# Shaping a nanobody against an Actinomycetes ribosome-associated protein

The target is a ribosome-associated protein from Actinomycetes, or possibly one domain of it.

Target sequence: MGDDGGVKIRDPQPGALPEPEPVPIRDESIRLGQFLKLANLADDGVRARELVTAGDVLVNGRTETRRGRQLTRGDRVTVRGPGGAQSAVVG

Starting nanobody, numbered sequentially along its chain: QVQLQESGGGLVQAGGSLRLSCAASGSISIGLVTTWYRQAPGKQREWVATMNKDGYTVYASSVEGRFTLSRDNAKNTVYLQMNSLKPEDTAVYYCNLRKGFTHYWGQGTQVTVSS

Predicted complex (target, then binder):
Amino acid sequence: MGDDGGVKIRDPQPGALPEPEPVPIRDESIRLGQFLKLANLADDGVRARELVTAGDVLVNGRTETRRGRQLTRGDRVTVRGPGGAQSAVVG
Amino acid sequence: QVQLQESGGGLVQAGGSLRLSCAASGSISIGLVTTWYRQAPGKQREWVATMNKDGYTVYASSVEGRFTLSRDNAKNTVYLQMNSLKPEDTAVYYCNLRKGFTHYWGQGTQVTVSS
């Protein structure tokens, strides 16, 4: 690959990142349902509730079924779905 | 169908500034979670900064105070303003946009900071 202005990368940075990206929150804590929406792991509150109720959401590796679970910075949220799992860290 | 295109890289002297752009096209909105990474030759990819869906930002400690994320929803573009650049900031910068279970990547833009 040259450095003369043309870099072609067919799969430049695949989703195999070693850590999920931090997603910032405004306050010192956030409710799980709100974080799912804020991190775009759920499109809206209905979808967030569906994911949580179905047992498809893990907090720090453990299934969480309460949308009101309080999260703080450093907590890792993982959502299971048909295309696999996706995670974000409260930042 | 979704494409991210970075631009604004180049050669700049230490202490200078550059503004990188990440423009999204297709059906996806830049108003989602947007992250910048960088990678210098021979080094692992490094997280730089993230903007959440509401526009709040977080920065790596190495760039905090010097780099600022912003978003222009009308242009479907996120900007990374880089001030007080150092030779250590030399890297290819990539933007990433996450929607649910999908990550979209740009092809990268080179930033070279000379001493």

All structures and binding outcomes here are computed predictions, and none comes from an experiment.

## The CDR2 and CDR3 contacts

The first candidate is T50W+R98L. In the binder's CDR2, T50 rests on target P22 and hydrogen-bonds to its backbone. In CDR3, R98 forms a salt bridge with target E21 and a hydrogen bond to the backbone of A39. Predicted binding is greatly reduced, and the starting design stays. The nanobody cannot be placed reliably on the target. Crowding by tryptophan and loss of the charge are both plausible causes.

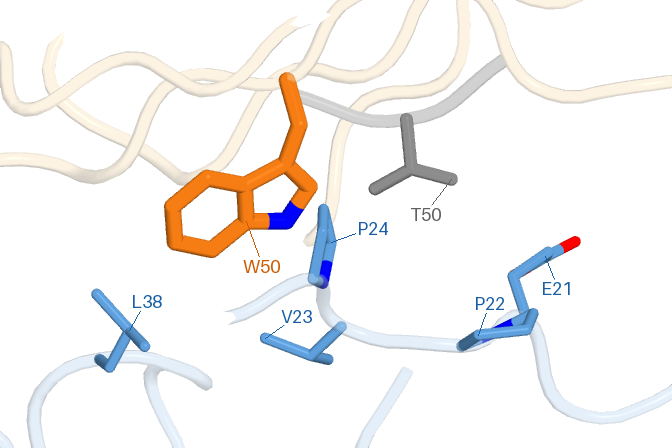
T50W beside target E21, P22, V23, P24 and L38, with the old side chain gray, the new one orange and target residues blue. Here and below, any dashes link polar atoms that lie close in one sampled model; the text follows the consensus of the predictions, so the two can differ.

Next comes K53R+H103R. Binder K53 touches target L38 and hydrogen-bonds to N40, while binder H103 hydrogen-bonds to target Q86. Predicted binding is improved, and both edits are carried forward. R53 keeps the lysine's contacts and adds hydrogen bonds to the target backbone at K37, L38 and D43. R103 keeps the bond to Q86 and gains a salt bridge with target E21. Arginine's reach and multiple hydrogen-bond donors may help at either position.

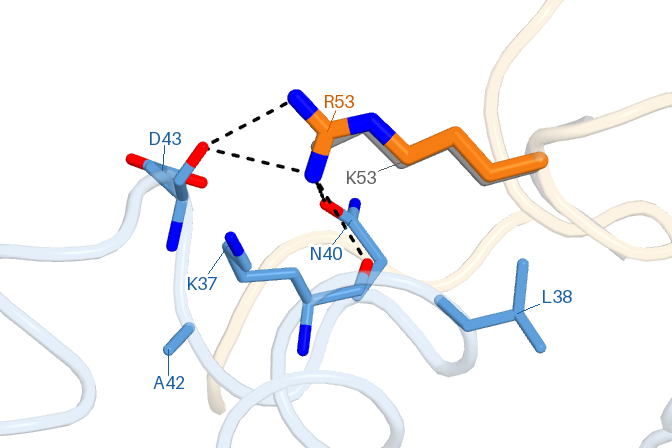
K53R with target K37, L38, N40, A42 and D43.

R98N+F101Q changes two CDR3 residues. Besides bonding to target E21, A39 and N40, R98 now lies against L41 and Q86. Binder F101 covers target V79 through P82, and Q86. This candidate is expected to be a weaker binder than the best design so far. N98 retains the bonds to A39 and N40 but loses the salt bridge and packing, and Q101 trades the ring's contacts for hydrogen bonds with target G84 and Q86. These new bonds apparently do not repay the combined losses.

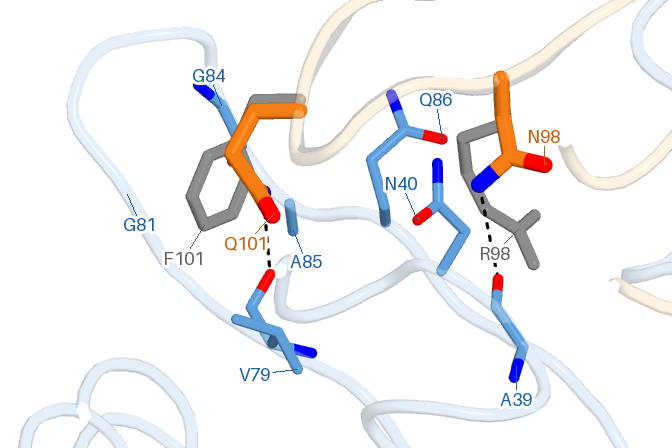
R98N+F101Q among target A39, N40, V79, G81, G84 and Q86.

R103L replaces the binder arginine that links target E21 and Q86. Predicted binding is reduced, so R103 stays. Leucine only grazes target L17 and Q86. Its side chain can form neither a salt bridge nor a hydrogen bond, which probably explains its poor fit beside these polar residues.

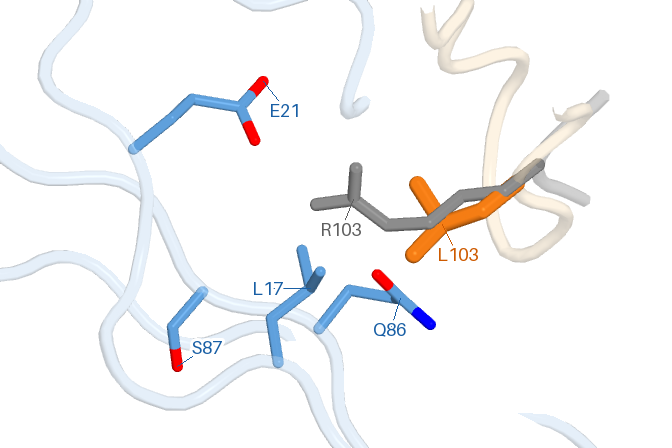
R103L near target L17, E21, Q86 and S87.

## Along target P22 to R26 and around N40

In T50I+G100M, the outgoing threonine bonds to the backbone of target P22 and touches V23 and P24. The glycine shares a backbone-to-backbone hydrogen bond with target N40. Predicted binding is essentially unchanged, and neither edit is kept. I50 loses its hydrogen bond and sits against target E21 and P22. M100 preserves the backbone bond and reaches target A42, D43 and R47. A gain may offset a loss, or both edits may matter little.

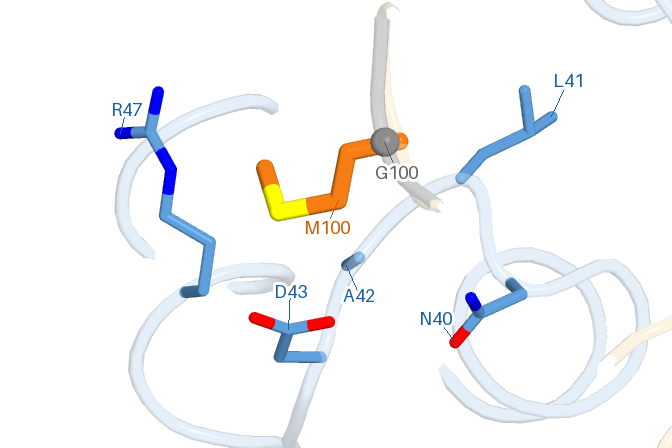
G100M with target N40, L41, A42, D43 and R47.

Y56S shrinks a CDR2 side chain that lies against target P24 and R26. Predicted binding is sharply reduced, and the edit is dropped. No dependable pose emerges, so serine's contacts are unknown. Aromatic rings stack well against proline and arginine, and this single edit suggests that the interface relies on such a broad surface.

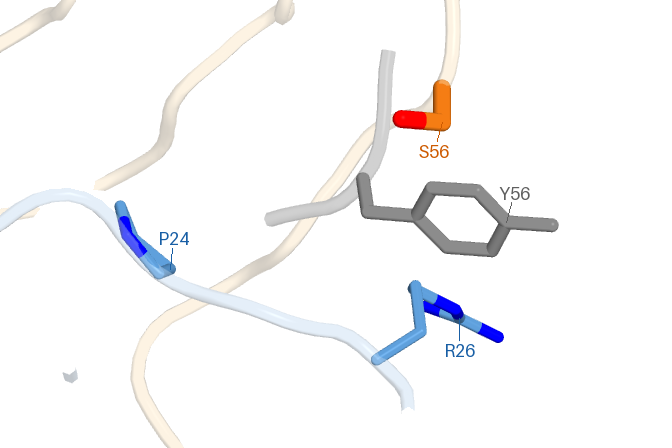
Y56S beside target P24 and R26.

D54E+G100F alters a binder aspartate touching target L38 and the glycine bonded to target N40. With predicted binding about unchanged, the best design so far stands. E54 still meets L38, while F100 lies on target N40, A42 and D43 without the backbone bond. The first edit leaves an acid against a hydrophobic residue, and the second may simply exchange one interaction for another.

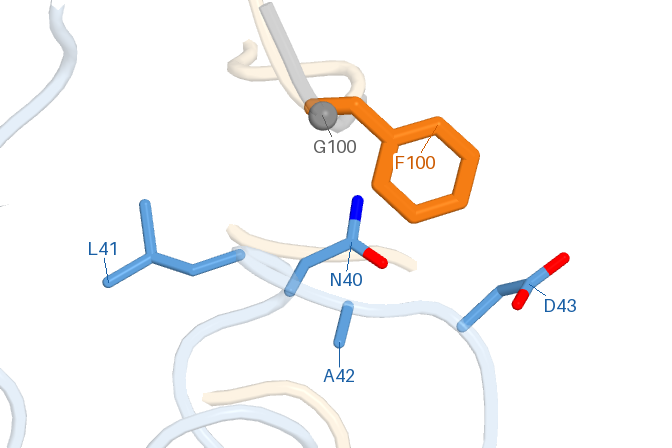
G100F with target N40, L41, A42 and D43.

The next candidate is R53S+F101E. Binder R53 hydrogen-bonds to target K37, L38, N40 and D43, and F101 covers the target's V79 to P82 stretch and Q86. A weaker binder is expected, and both edits are discarded. S53 is left with a bond to the L38 backbone, and E101 touches only G81. Glutamate is probably a poor substitute for a flat, nonpolar ring, although serine's lost packing on L38 could also contribute.

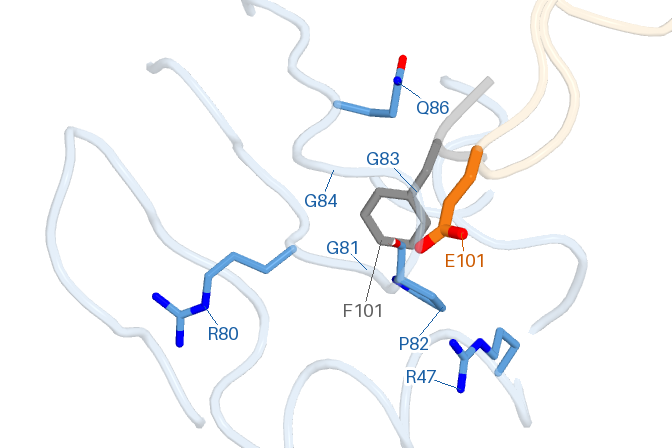
F101E near target R47, R80 through G84, and Q86.

## CDR1 and the surface around target L38

T35H enlarges a CDR1 residue that touches target E21. Predicted binding is reduced, and threonine is retained. H35 still touches E21, and the binder's framework residue Y37 now packs there too. The contacts do not explain the decline.

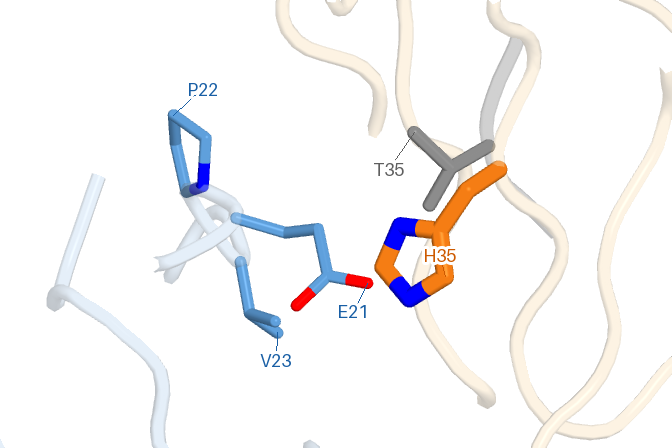
T35H with target E21, P22 and V23.

D54L+Y56W changes the binder aspartate on target L38 and the tyrosine on target P24 and R26. The candidate is expected to be a stronger binder and becomes the best design so far. L54 stays on L38, and W56 keeps the tyrosine's partners while extending to target I25 and L38. Leucine likely suits a hydrophobic neighbor better than an acid does, and the larger ring covers more surface. Either edit, or both, could be responsible.

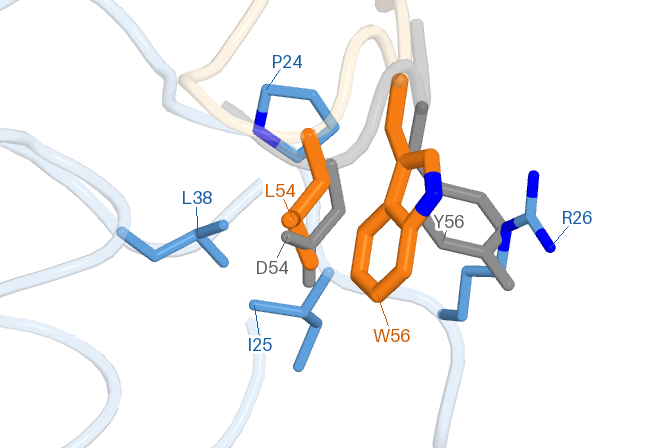
D54L+Y56W against target P24, I25, R26 and L38.

N52L+R53E edits adjacent CDR2 residues. N52 hydrogen-bonds to the backbone of target P24 and nestles against P24 and L38. R53 bonds to target K37, L38, N40, A42 and D43. Predicted binding is greatly reduced, and neither edit survives. The modelled placement is too uncertain to give contacts. Leucine cannot make asparagine's side-chain hydrogen bond, and glutamate may be repelled by target D43 and nearby backbone carbonyls.

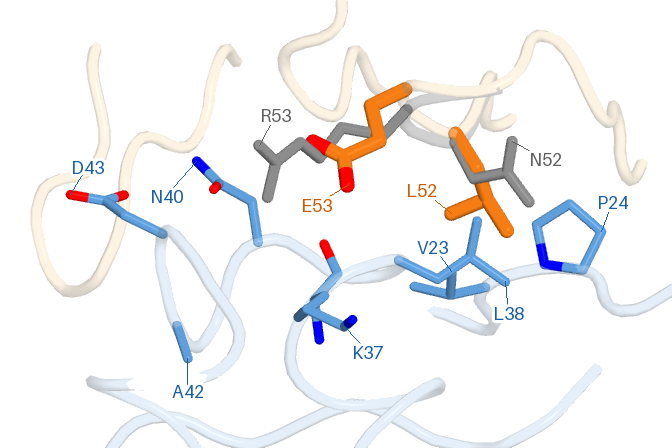
N52L+R53E laid onto the earlier design's pose, with target V23, P24, K37, L38, N40, A42 and D43.

L32G removes a CDR1 side chain that leans on target N40. Predicted binding is improved, and the edit is carried forward. G32 has only faint contact with N40, and the binder's hydrogen bonds there shift: R53 loses its bond, and R98 now engages the N40 backbone. Glycine may relieve crowding or let the loop settle, though the contacts give no clear reason.

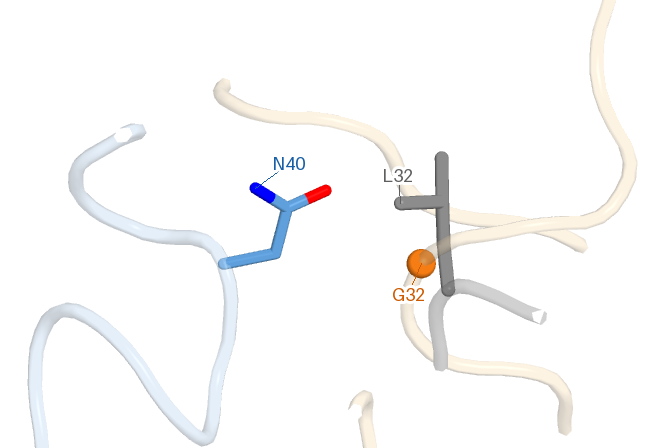
L32G beside target N40.

## Backbone hydrogen bonds and target E21

N52F+G100W puts large rings at two binder positions that bond to the target backbone, N52 at P24 and G100 at N40. A much weaker binder is expected, so the pair is set aside. No trustworthy arrangement of the complex is found. Earlier candidates tolerate bulk at position 100, which casts suspicion on N52F, but neither edit is tested alone.

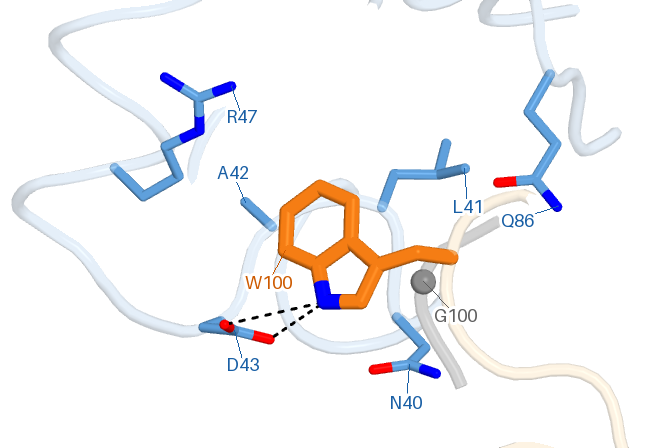
G100W with target N40, L41, A42, D43, R47 and Q86.

N52I+W56R replaces the binder asparagine on target P24 and L38, along with the tryptophan spanning target P24, I25, R26 and L38. Predicted binding is strongly reduced, and the edits are not kept. I52 touches target V23 and L38 but makes no hydrogen bond. R56 bonds to the P24 backbone, yet brings its positive charge close to target R26. Binder T50 also loses its hold on target P22. Repulsion, lost aromatic packing and disrupted hydrogen bonds may all contribute.

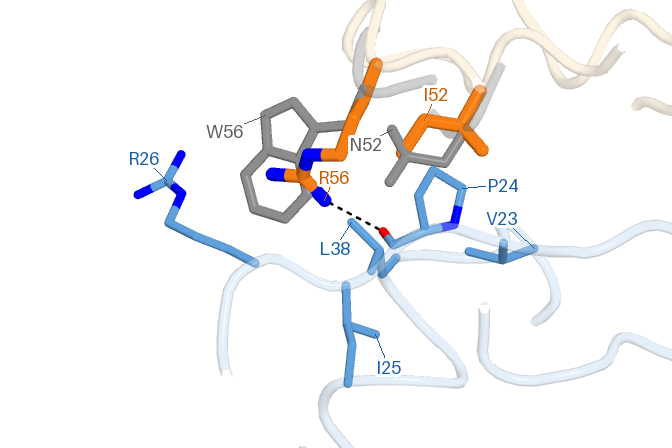
N52I+W56R near target V23, P24, I25, R26 and L38.

R103N puts a short, neutral amide in place of the arginine that engages target E21 and Q86. This candidate is expected to be a far weaker binder, and arginine stays. N103 still hydrogen-bonds to Q86, but the salt bridge is gone. Together with R103L, this suggests that reaching E21 with a positive charge is the position's main contribution.

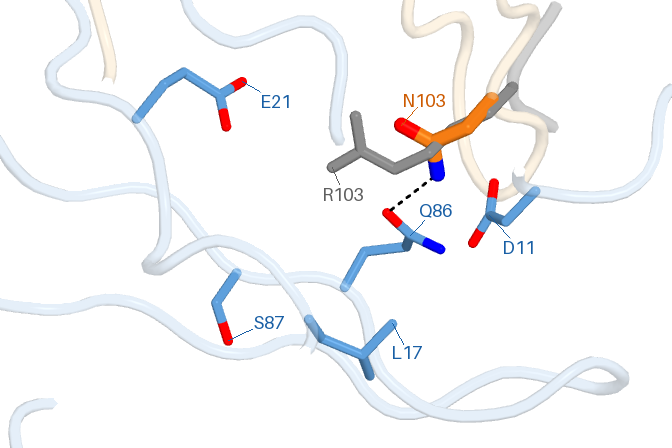
R103N with target D11, L17, E21, Q86 and S87.

R53V shortens a binder residue that bonds to the target backbone at K37, L38, A42 and D43 and lies against L38, N40 and D43. Predicted binding is improved, making this the best design so far. V53 keeps the backbone-to-backbone bond with L38 and the packing on L38 and N40, but gives up the rest. Arginine's extra bonds may not repay the cost of ordering and desolvating a long, charged side chain. Valine supplies compact packing that serine, in the earlier paired edit, does not.

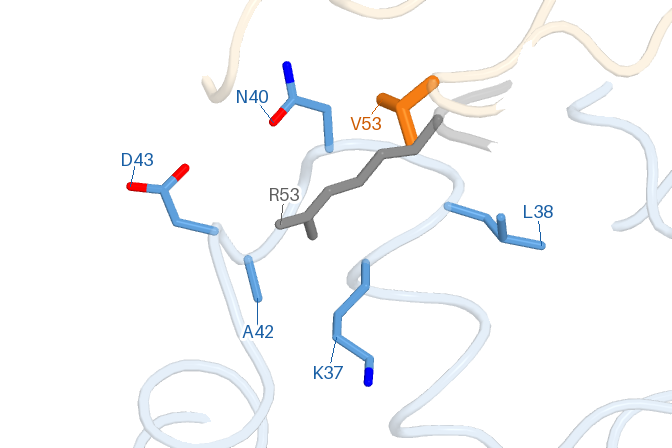
R53V with target K37, L38, N40, A42 and D43.

R98K exchanges one positive residue for another. Binder R98 pairs with target E21, bonds to the A39 backbone and rests on L41 and Q86. Predicted binding is reduced, so R98 remains. K98 keeps the salt bridge and hydrogen-bonds to target N40 and S87, but loses the A39 bond and the packing. Charge alone seems insufficient here, and arginine's flat guanidinium group probably fits the site better.

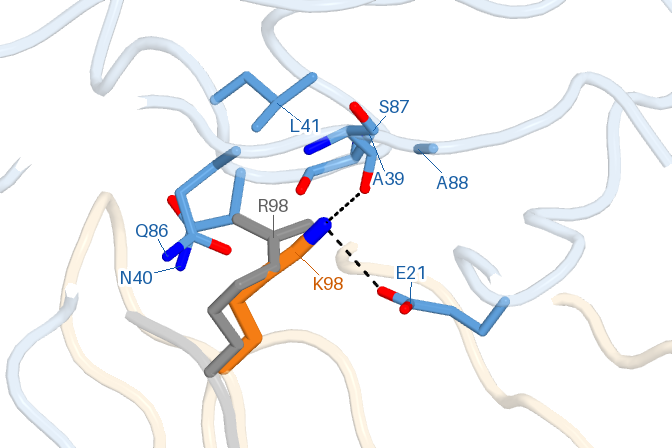
R98K among target E21, A39, N40, L41, Q86 and S87.

## The whole interface

The best design overall carries L32G+K53V+D54L+Y56W+H103R. It is expected to be a much stronger binder than the starting nanobody, and its interface is modelled with confidence.

Final sequence: QVQLQESGGGLVQAGGSLRLSCAASGSISIGGVTTWYRQAPGKQREWVATMNVLGWTVYASSVEGRFTLSRDNAKNTVYLQMNSLKPEDTAVYYCNLRKGFTRYWGQGTQVTVSS

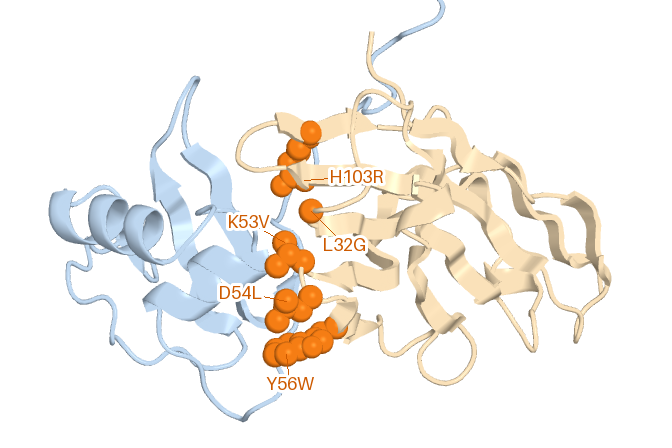
The final complex, with the target pale blue, the binder pale orange and side chains that differ from the start as orange spheres.

In the binder's CDR2, the predictions favor hydrophobic cover for target P24 and L38: a large aromatic at 56, valine at 53 and leucine at 54, although L54 is tested only alongside W56. They also favor keeping the small, polar T50 and N52, which hydrogen-bond to the target backbone. Every candidate replacing N52 has greatly reduced predicted binding, though each carries a second edit.

In CDR3, the predictions favor arginine at both 98 and 103, facing target E21, and, on the evidence of paired edits, phenylalanine at 101 over target V79 to P82. Binder position 100 can accept some bulk, with no evident benefit. In CDR1, glycine is preferred to leucine at 32, and threonine to histidine at 35.

The predictions argue against shrinking the binder's ring at 56 or removing the charge at 103. Less directly, they disfavor a positive charge beside target R26, a hydrophobic residue at binder position 52 and a polar one at 101. They reward well-matched contacts over sheer number, since smaller side chains at binder positions 32 and 53 both improve predicted binding.